Researcher: The target is the antitoxin SocA-like Panacea domain-containing protein from Bacteroidota.

Target sequence: MPYSAITIAAAFVQKGIDEGNPMTQMKLQKLVYFAHGYNLAKRNEPLINEEVQAWKFGPVIPAIYNDYKRYGREPISSFDQVESVYCFGFNDSVLDKDAIEALDYTWKATAHLSASDLSAWTHKHGSPWAEVYNPKDMSIPIKKESIRQYFRNFLFPNE

Starting binder: SDPDIEEFMDYVQNGREEEQAEAIRIMIKDEAEEEGLDVSDDRILNALRNNPRLKAIKARIVAALEAGDEEELDRLFKEAVKVFQ

The predicted pose of the binder on its target:
């Protein structure tokens, strides 16, 4: 830890393929964001190397956006260009046990929610996105500490 | 299932209509500001609730969000702003 955002994204894509719940790129962004925030909240450690940015449609990791835009708006049902990344699942992974736990938690919490519900959640007042979002500058990074505190407040409220 | 997971799912799903409307209001406001249109938050929210044209556009926005269709979303928010012009 931390990992490239591409590695984490690939793990979620493979999980979706394996379970017959393929991801769109917009939903993938929300899942990777959640996993990163979860790990910051639980372990005070970033899950991904990259910064999360506040775009109009929510938190975005530009590396994932640029790599995955070739799938357009269709759910990602196959990997044509997955090179040397072992996908997690619960069978085989290059990820350590703490990363696997964060991804598993994230999948259970978010994979069944609609993309529109996740998008609305990321736009809530007081969210890390809302704190920095500026329509005149859509490349503003969301601070890790803002993400960490936000996720602690709803995941570990009694701590 | 983990109780914290169920609480999070409940939190996201409770108040869904109002929170979805507020997120869409924010995105419409941002598009209006980019186009140089000064429209109040209350006017946008009232139109989302009561204006048939904007309610139809909202339904298409929800579908485009579900599909991850950014090009359609950009077009729909521009169309939504026209309701106030």

Modeller: All structures and outcomes discussed here are computed predictions that no measurement has verified.

Researcher: The first step is E70→D in the binder's fourth helix, where the glutamate's contacts are unknown because the starting binder has no reliable placement. Would this variant hurt the binder's grip on the target?

Modeller: No, predicted binding holds about steady. The placement stays uncertain, leaving no contacts to interpret, and the start remains the parent sequence.

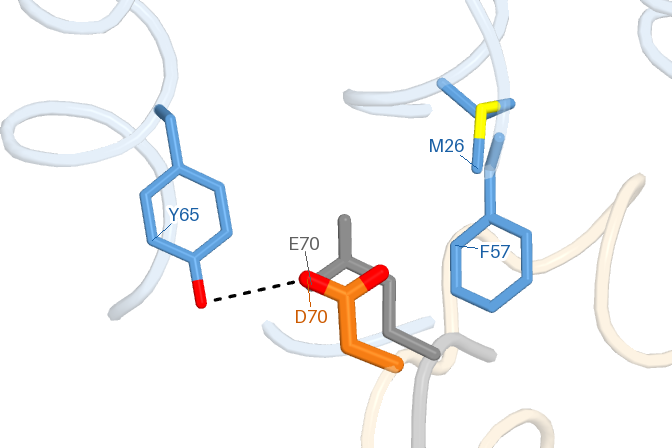
Binder change E70→D, with the old side chain gray, the new one orange, and target residues M26, F57 and Y65 blue. Only one of the repeated predictions is pictured each time, with dashes for its possible hydrogen bonds; the text counts only contacts that most of the models share.

Researcher: E66→D shortens another glutamate with unknown partners, in the binder's third helix. Is it likely to harm binding?

Modeller: No, the prediction is a large benefit, and this becomes the parent sequence. The binder now has a defined placement, with D66 hydrogen-bonding to the backbone of target A115 and S116 and to the S116 side chain. Those residues begin a helix, whose exposed backbone NH groups probably suit a short, negatively charged side chain.

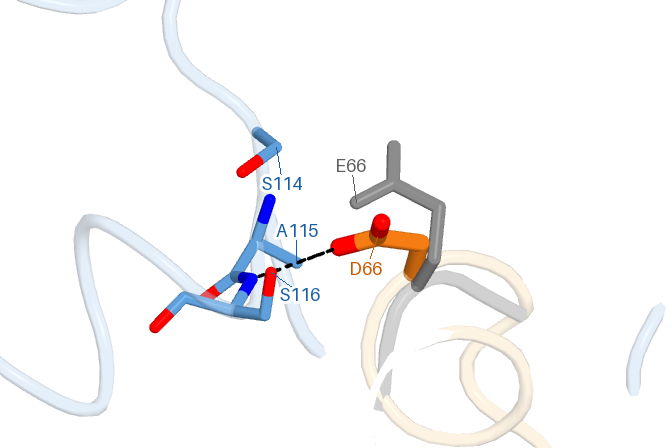
Binder change E66→D with target S114, A115 and S116.

Researcher: L73, in the binder's fourth helix, rests against target M26 and F57. Can the L73→A variant out-bind the parent sequence?

Modeller: No, it is predicted to fall short, so leucine stays. Alanine still meets F57 but no longer reaches M26, and binder hydrogen bonds to target Y65 and Y133 disappear. A lone methyl group probably covers this hydrophobic patch too thinly.

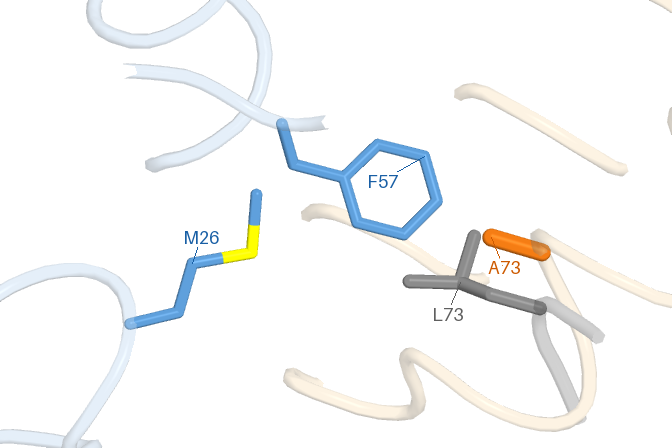
Binder change L73→A with target M26 and F57.

Researcher: D4, in the binder's first helix, only grazes target Y105. Does D4→A weaken or strengthen the association?

Modeller: It strengthens the modelled association and joins the parent sequence. A4 sits against target L155, and binder F8 and L65 gain contacts with target L113 and F57 respectively, though binder P3 loses its packing. A small nonpolar residue plausibly suits this greasy surface better than a charge does.

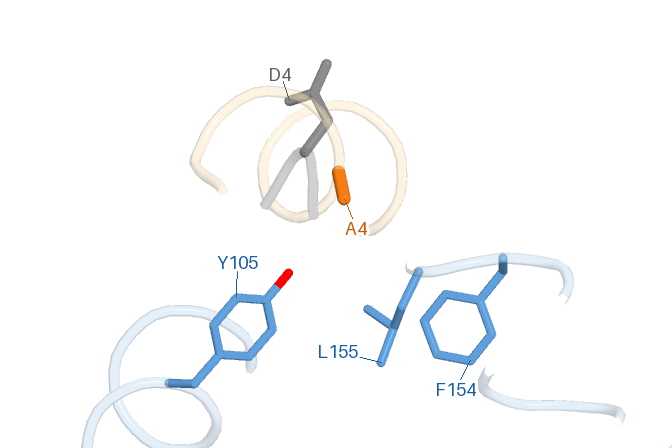
Binder change D4→A with target Y105, F154 and L155.

Researcher: Further along that helix, binder R16 forms a salt bridge with target D117. Would R16→D hurt the binder's grip?

Modeller: Yes, it would greatly weaken predicted binding, so arginine is kept. The binder adopts a different pose, with D16 against target T24. Reversing the charge likely turns attraction to D117 into repulsion.

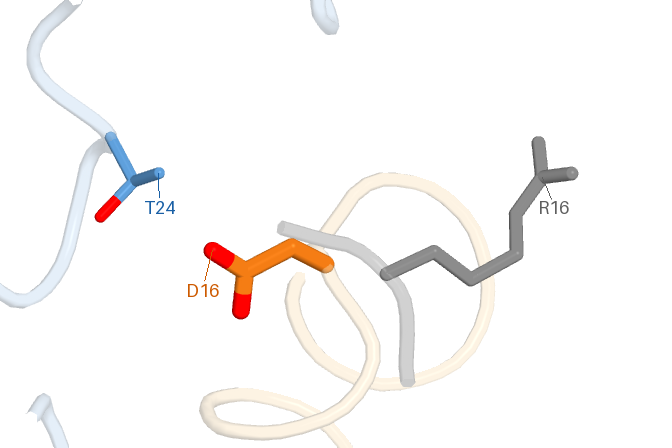
Binder change R16→D with target T24, the old binder laid onto the new pose.

Researcher: Binder D66 now hydrogen-bonds to the backbone and side chain of target S116. With A4 in place, is D66→E likely to be harmful?

Modeller: Yes, it is expected to weaken binding, and D66 stays. Glutamate hydrogen-bonds to target S114, A115 and S116, but elsewhere the binder loses contacts that Y11, M27 and L65 make with target K124, H123 and F57. Accommodating the longer side chain may nudge the rest of the interface out of position.

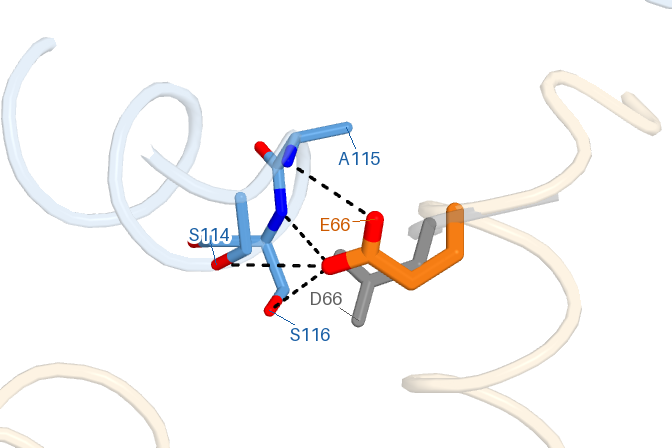
Binder change D66→E with target S114, A115 and S116.

Researcher: Binder S1, at the chain's tip, has no consistent partner, and M9 in the first helix just brushes target A109. Can S1→L + M9→I out-bind the parent sequence?

Modeller: Yes, it is predicted to, and both changes carry forward. L1 lies against target K108, and I9 against target H112. Added nonpolar contact with the lysine's carbon chain and the histidine's ring may explain the gain, but neither change can be credited alone.

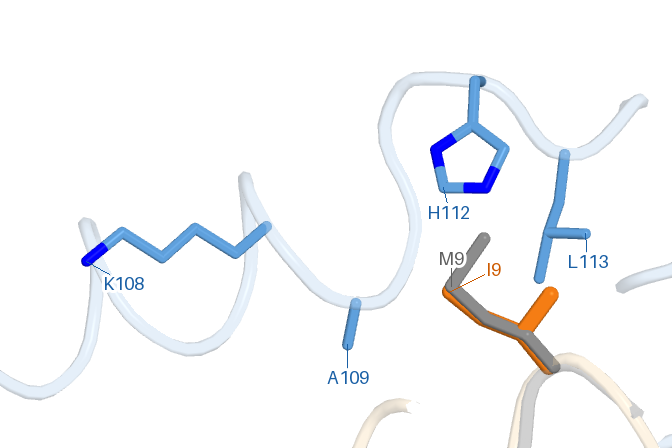
Binder change M9→I with target K108, A109, H112 and L113.

Researcher: Binder L1 touches target K108, while I5 in the first helix nestles against target Y105, K108 and A109. Does L1→R + I5→V weaken or strengthen the association?

Modeller: It weakens it in the predictions, so neither is kept. R1 finds no lasting partner, and V5 retains Y105 and A109 but loses K108. Binder D2 and A4 also let go of target Y105 and L155. Arginine may be unwelcome beside a lysine, and valine may be too short, though the pair leaves their shares unresolved.

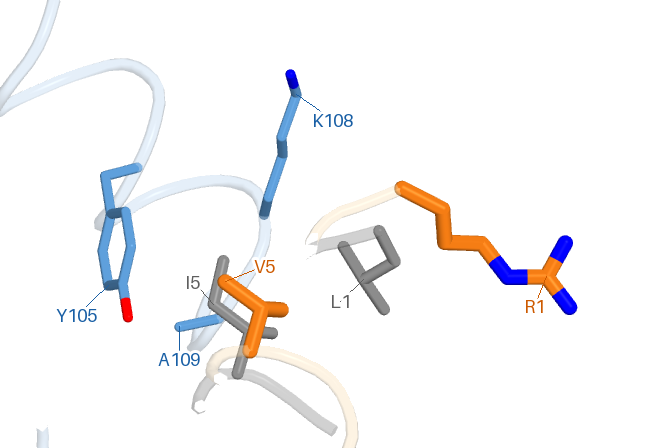
Binder changes L1→R + I5→V with target Y105, K108 and A109.

Researcher: I5→Y + A23→G alters that same isoleucine and a first-helix alanine that contacts target A120 and H123. Would this variant hurt the binder's grip?

Modeller: Yes, predicted binding drops sharply, and the parent sequence stands. Y5 makes no stable contact and G23 hardly reaches H123. Nearby contacts reshuffle, with binder L1, A4 and F8 losing target K108, L155 and A109. Tyrosine could be too bulky for the site, while glycine removes packing and may loosen the helix; either or both could be responsible.

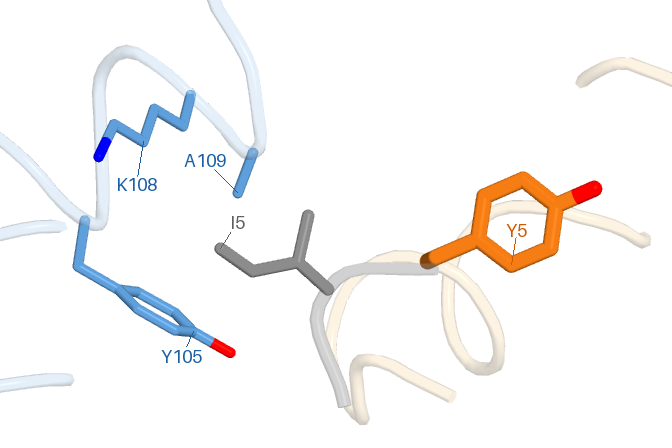
Binder change I5→Y with target Y105, K108 and A109.

Researcher: D69, in the loop before the binder's fourth helix, lies against target R73 and forms a salt bridge with it. Is D69→P likely to harm binding?

Modeller: Yes, the predicted harm is large, so aspartate stays. Proline only skims R73, and binder E70 loses its hydrogen bond to target Y65. Losing the charge pair is the likely cause, perhaps compounded by proline restricting the loop's shape.

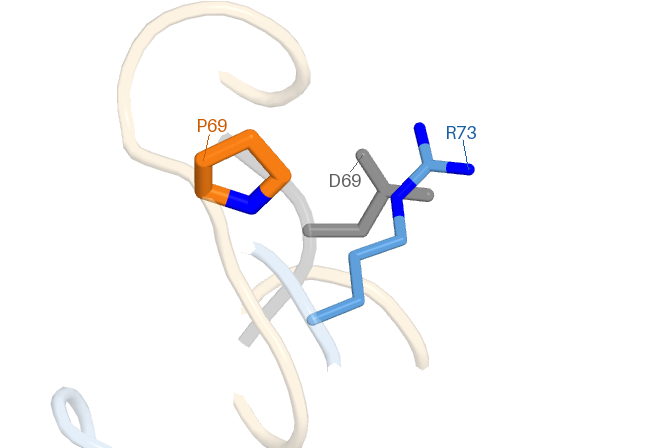
Binder change D69→P with target R73.

Researcher: Binder A23 meets target A120 and H123, while loop residue G68 lightly touches target T24, M26 and R73. Can A23→L + G68→S out-bind the parent sequence?

Modeller: No, the predictions put them about level, and the parent sequence is retained. L23 adds target S119 to alanine's partners, while S68 settles against T24 and M26 and hydrogen-bonds to the M26 backbone. However, binder E31 and F77 lose their contacts with target K56, and binder M27 trades target H123 for W129 and Y133. The gains and losses may simply cancel.

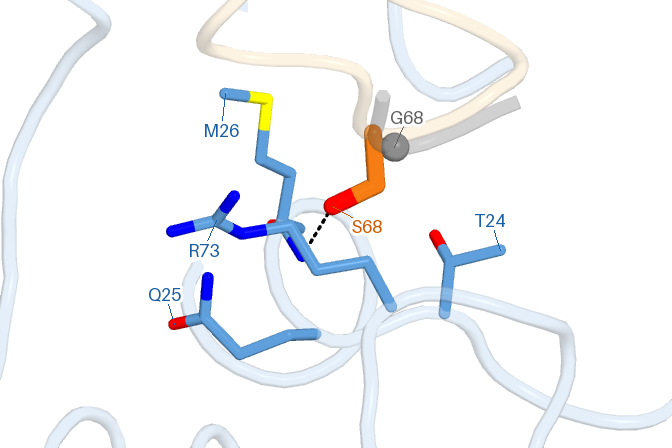
Binder change G68→S with target T24, Q25, M26 and R73.

Researcher: L65 in the binder's third helix contacts target F57 and S116, and binder L73 covers target M26 and F57. Does L65→H + L73→Y weaken or strengthen the association?

Modeller: It greatly weakens the computed association, so both leucines remain. Y73 keeps the same partners, whereas H65 leaves F57 to lie against target M26, A115, S116 and S119, hydrogen-bonding to the A115 backbone. Binder M27 also loses F57. More polar rings may suit this hydrophobic patch poorly, but the two effects cannot be separated.

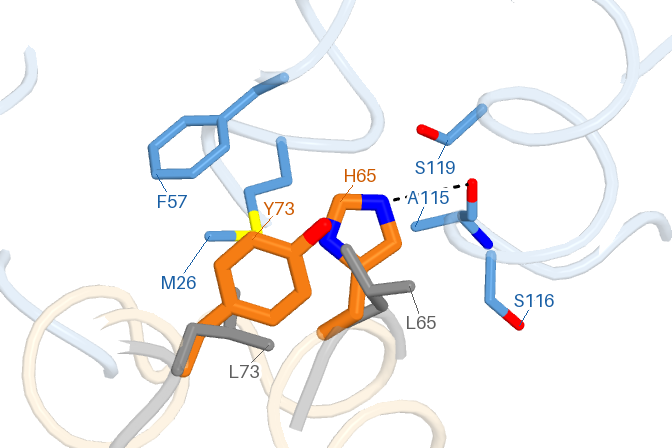
Binder changes L65→H + L73→Y with target M26, F57, A115, S116 and S119.

Researcher: With L1 and I9 in the parent sequence, binder D66 still hydrogen-bonds to target S116. Would D66→E hurt the grip in this setting?

Modeller: Yes, and here the predicted loss is large, so it is not adopted. Glutamate touches target S114 and A115 and bonds to the backbone of A115 and S116, but misses the S116 side chain. Binder M27 and L65 again lose target H123 and F57, suggesting that the same charge on a longer arm fits less well.

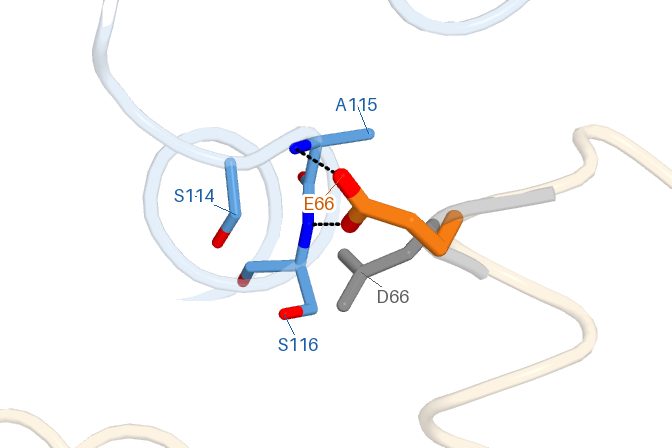
Binder change D66→E with target S114, A115 and S116.

Researcher: D66→Q replaces that partner of target S116 with a neutral amide. Is it likely to be harmful to binding?

Modeller: Yes, binding is expected to suffer badly, and D66 is retained. Glutamine contacts target S114 and hydrogen-bonds to the A115 backbone, but the bonds to S116 are gone, and binder L65 loses target F57. Extra length and the missing charge probably both count against it.

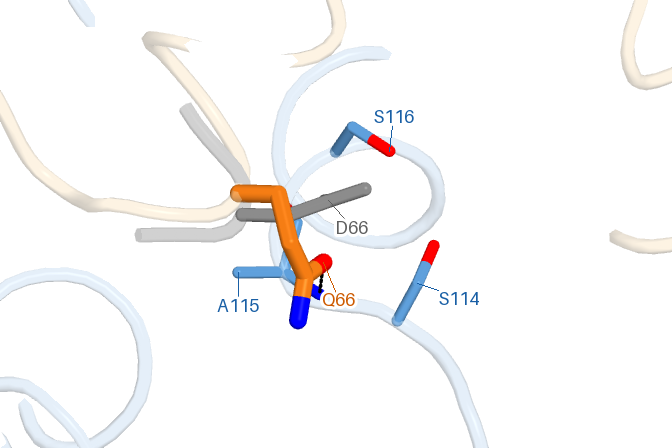
Binder change D66→Q with target S114, A115 and S116.

Researcher: D66→H puts a ring where the aspartate bonds to target S116. Can this variant out-bind the parent sequence?

Modeller: No, it is predicted to fall far short and is set aside. The binder can no longer be placed reliably, so its contacts are unknown. A bulky, mostly neutral ring presumably cannot stand in for a compact carboxylate.

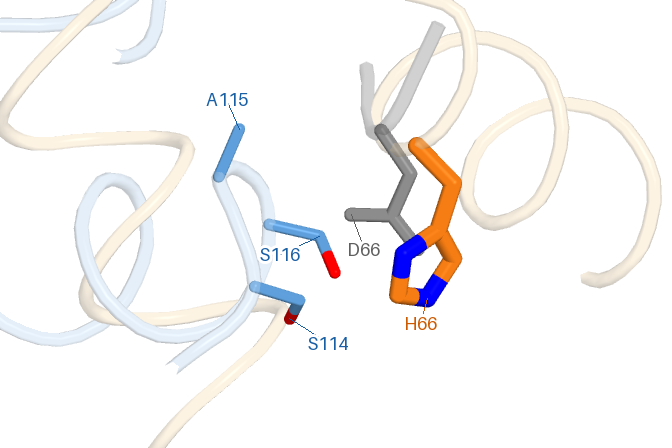
Binder change D66→H with target S114, A115 and S116, the variant laid onto the earlier design's pose.

Researcher: Which design ranks best overall?

Modeller: The one carrying S1→L + D4→A + M9→I + E66→D, which has a confidently modelled interface and is predicted to bind far better than the start.

Final binder: LDPAIEEFIDYVQNGREEEQAEAIRIMIKDEAEEEGLDVSDDRILNALRNNPRLKAIKARIVAALDAGDEEELDRLFKEAVKVFQ

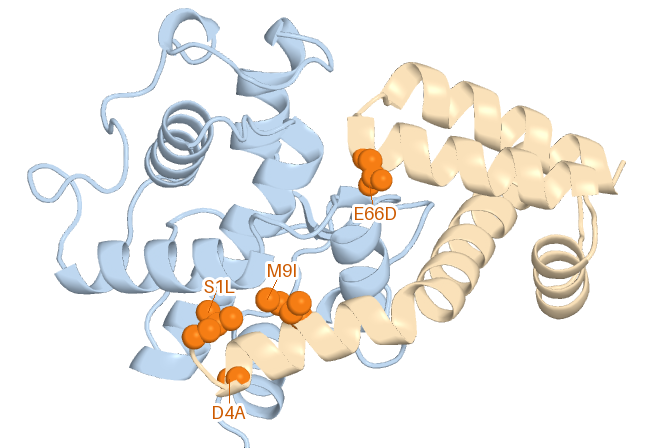
The whole final complex, with the target pale blue, the binder pale orange, and side chains that differ from the start as orange spheres.

Researcher: What does this target want from a binder?

Modeller: The predictions most clearly favor aspartate at binder position 66, facing the start of the target helix at A115 and S116. They also favor complementary charges, with binder R16 opposite target D117 and binder D69 opposite target R73. Around target M26 and F57, they prefer leucines at binder positions 65 and 73.

Near the binder's N-terminus, they favor nonpolar side chains of fitting size: alanine at 4 and, judging from paired changes, leucine at 1 and isoleucine at 5 and 9. Binder F8, Y11, V12 and M27 also sit in the modelled interface, though no step varies them.

The predictions argue against longer or uncharged residues at 66, a negative charge at 16, proline at 69 and alanine at 73. They also disfavor the pairs R1 with V5, Y5 with G23, and H65 with Y73. New local contacts do not guarantee better predicted binding, particularly when contacts elsewhere are lost.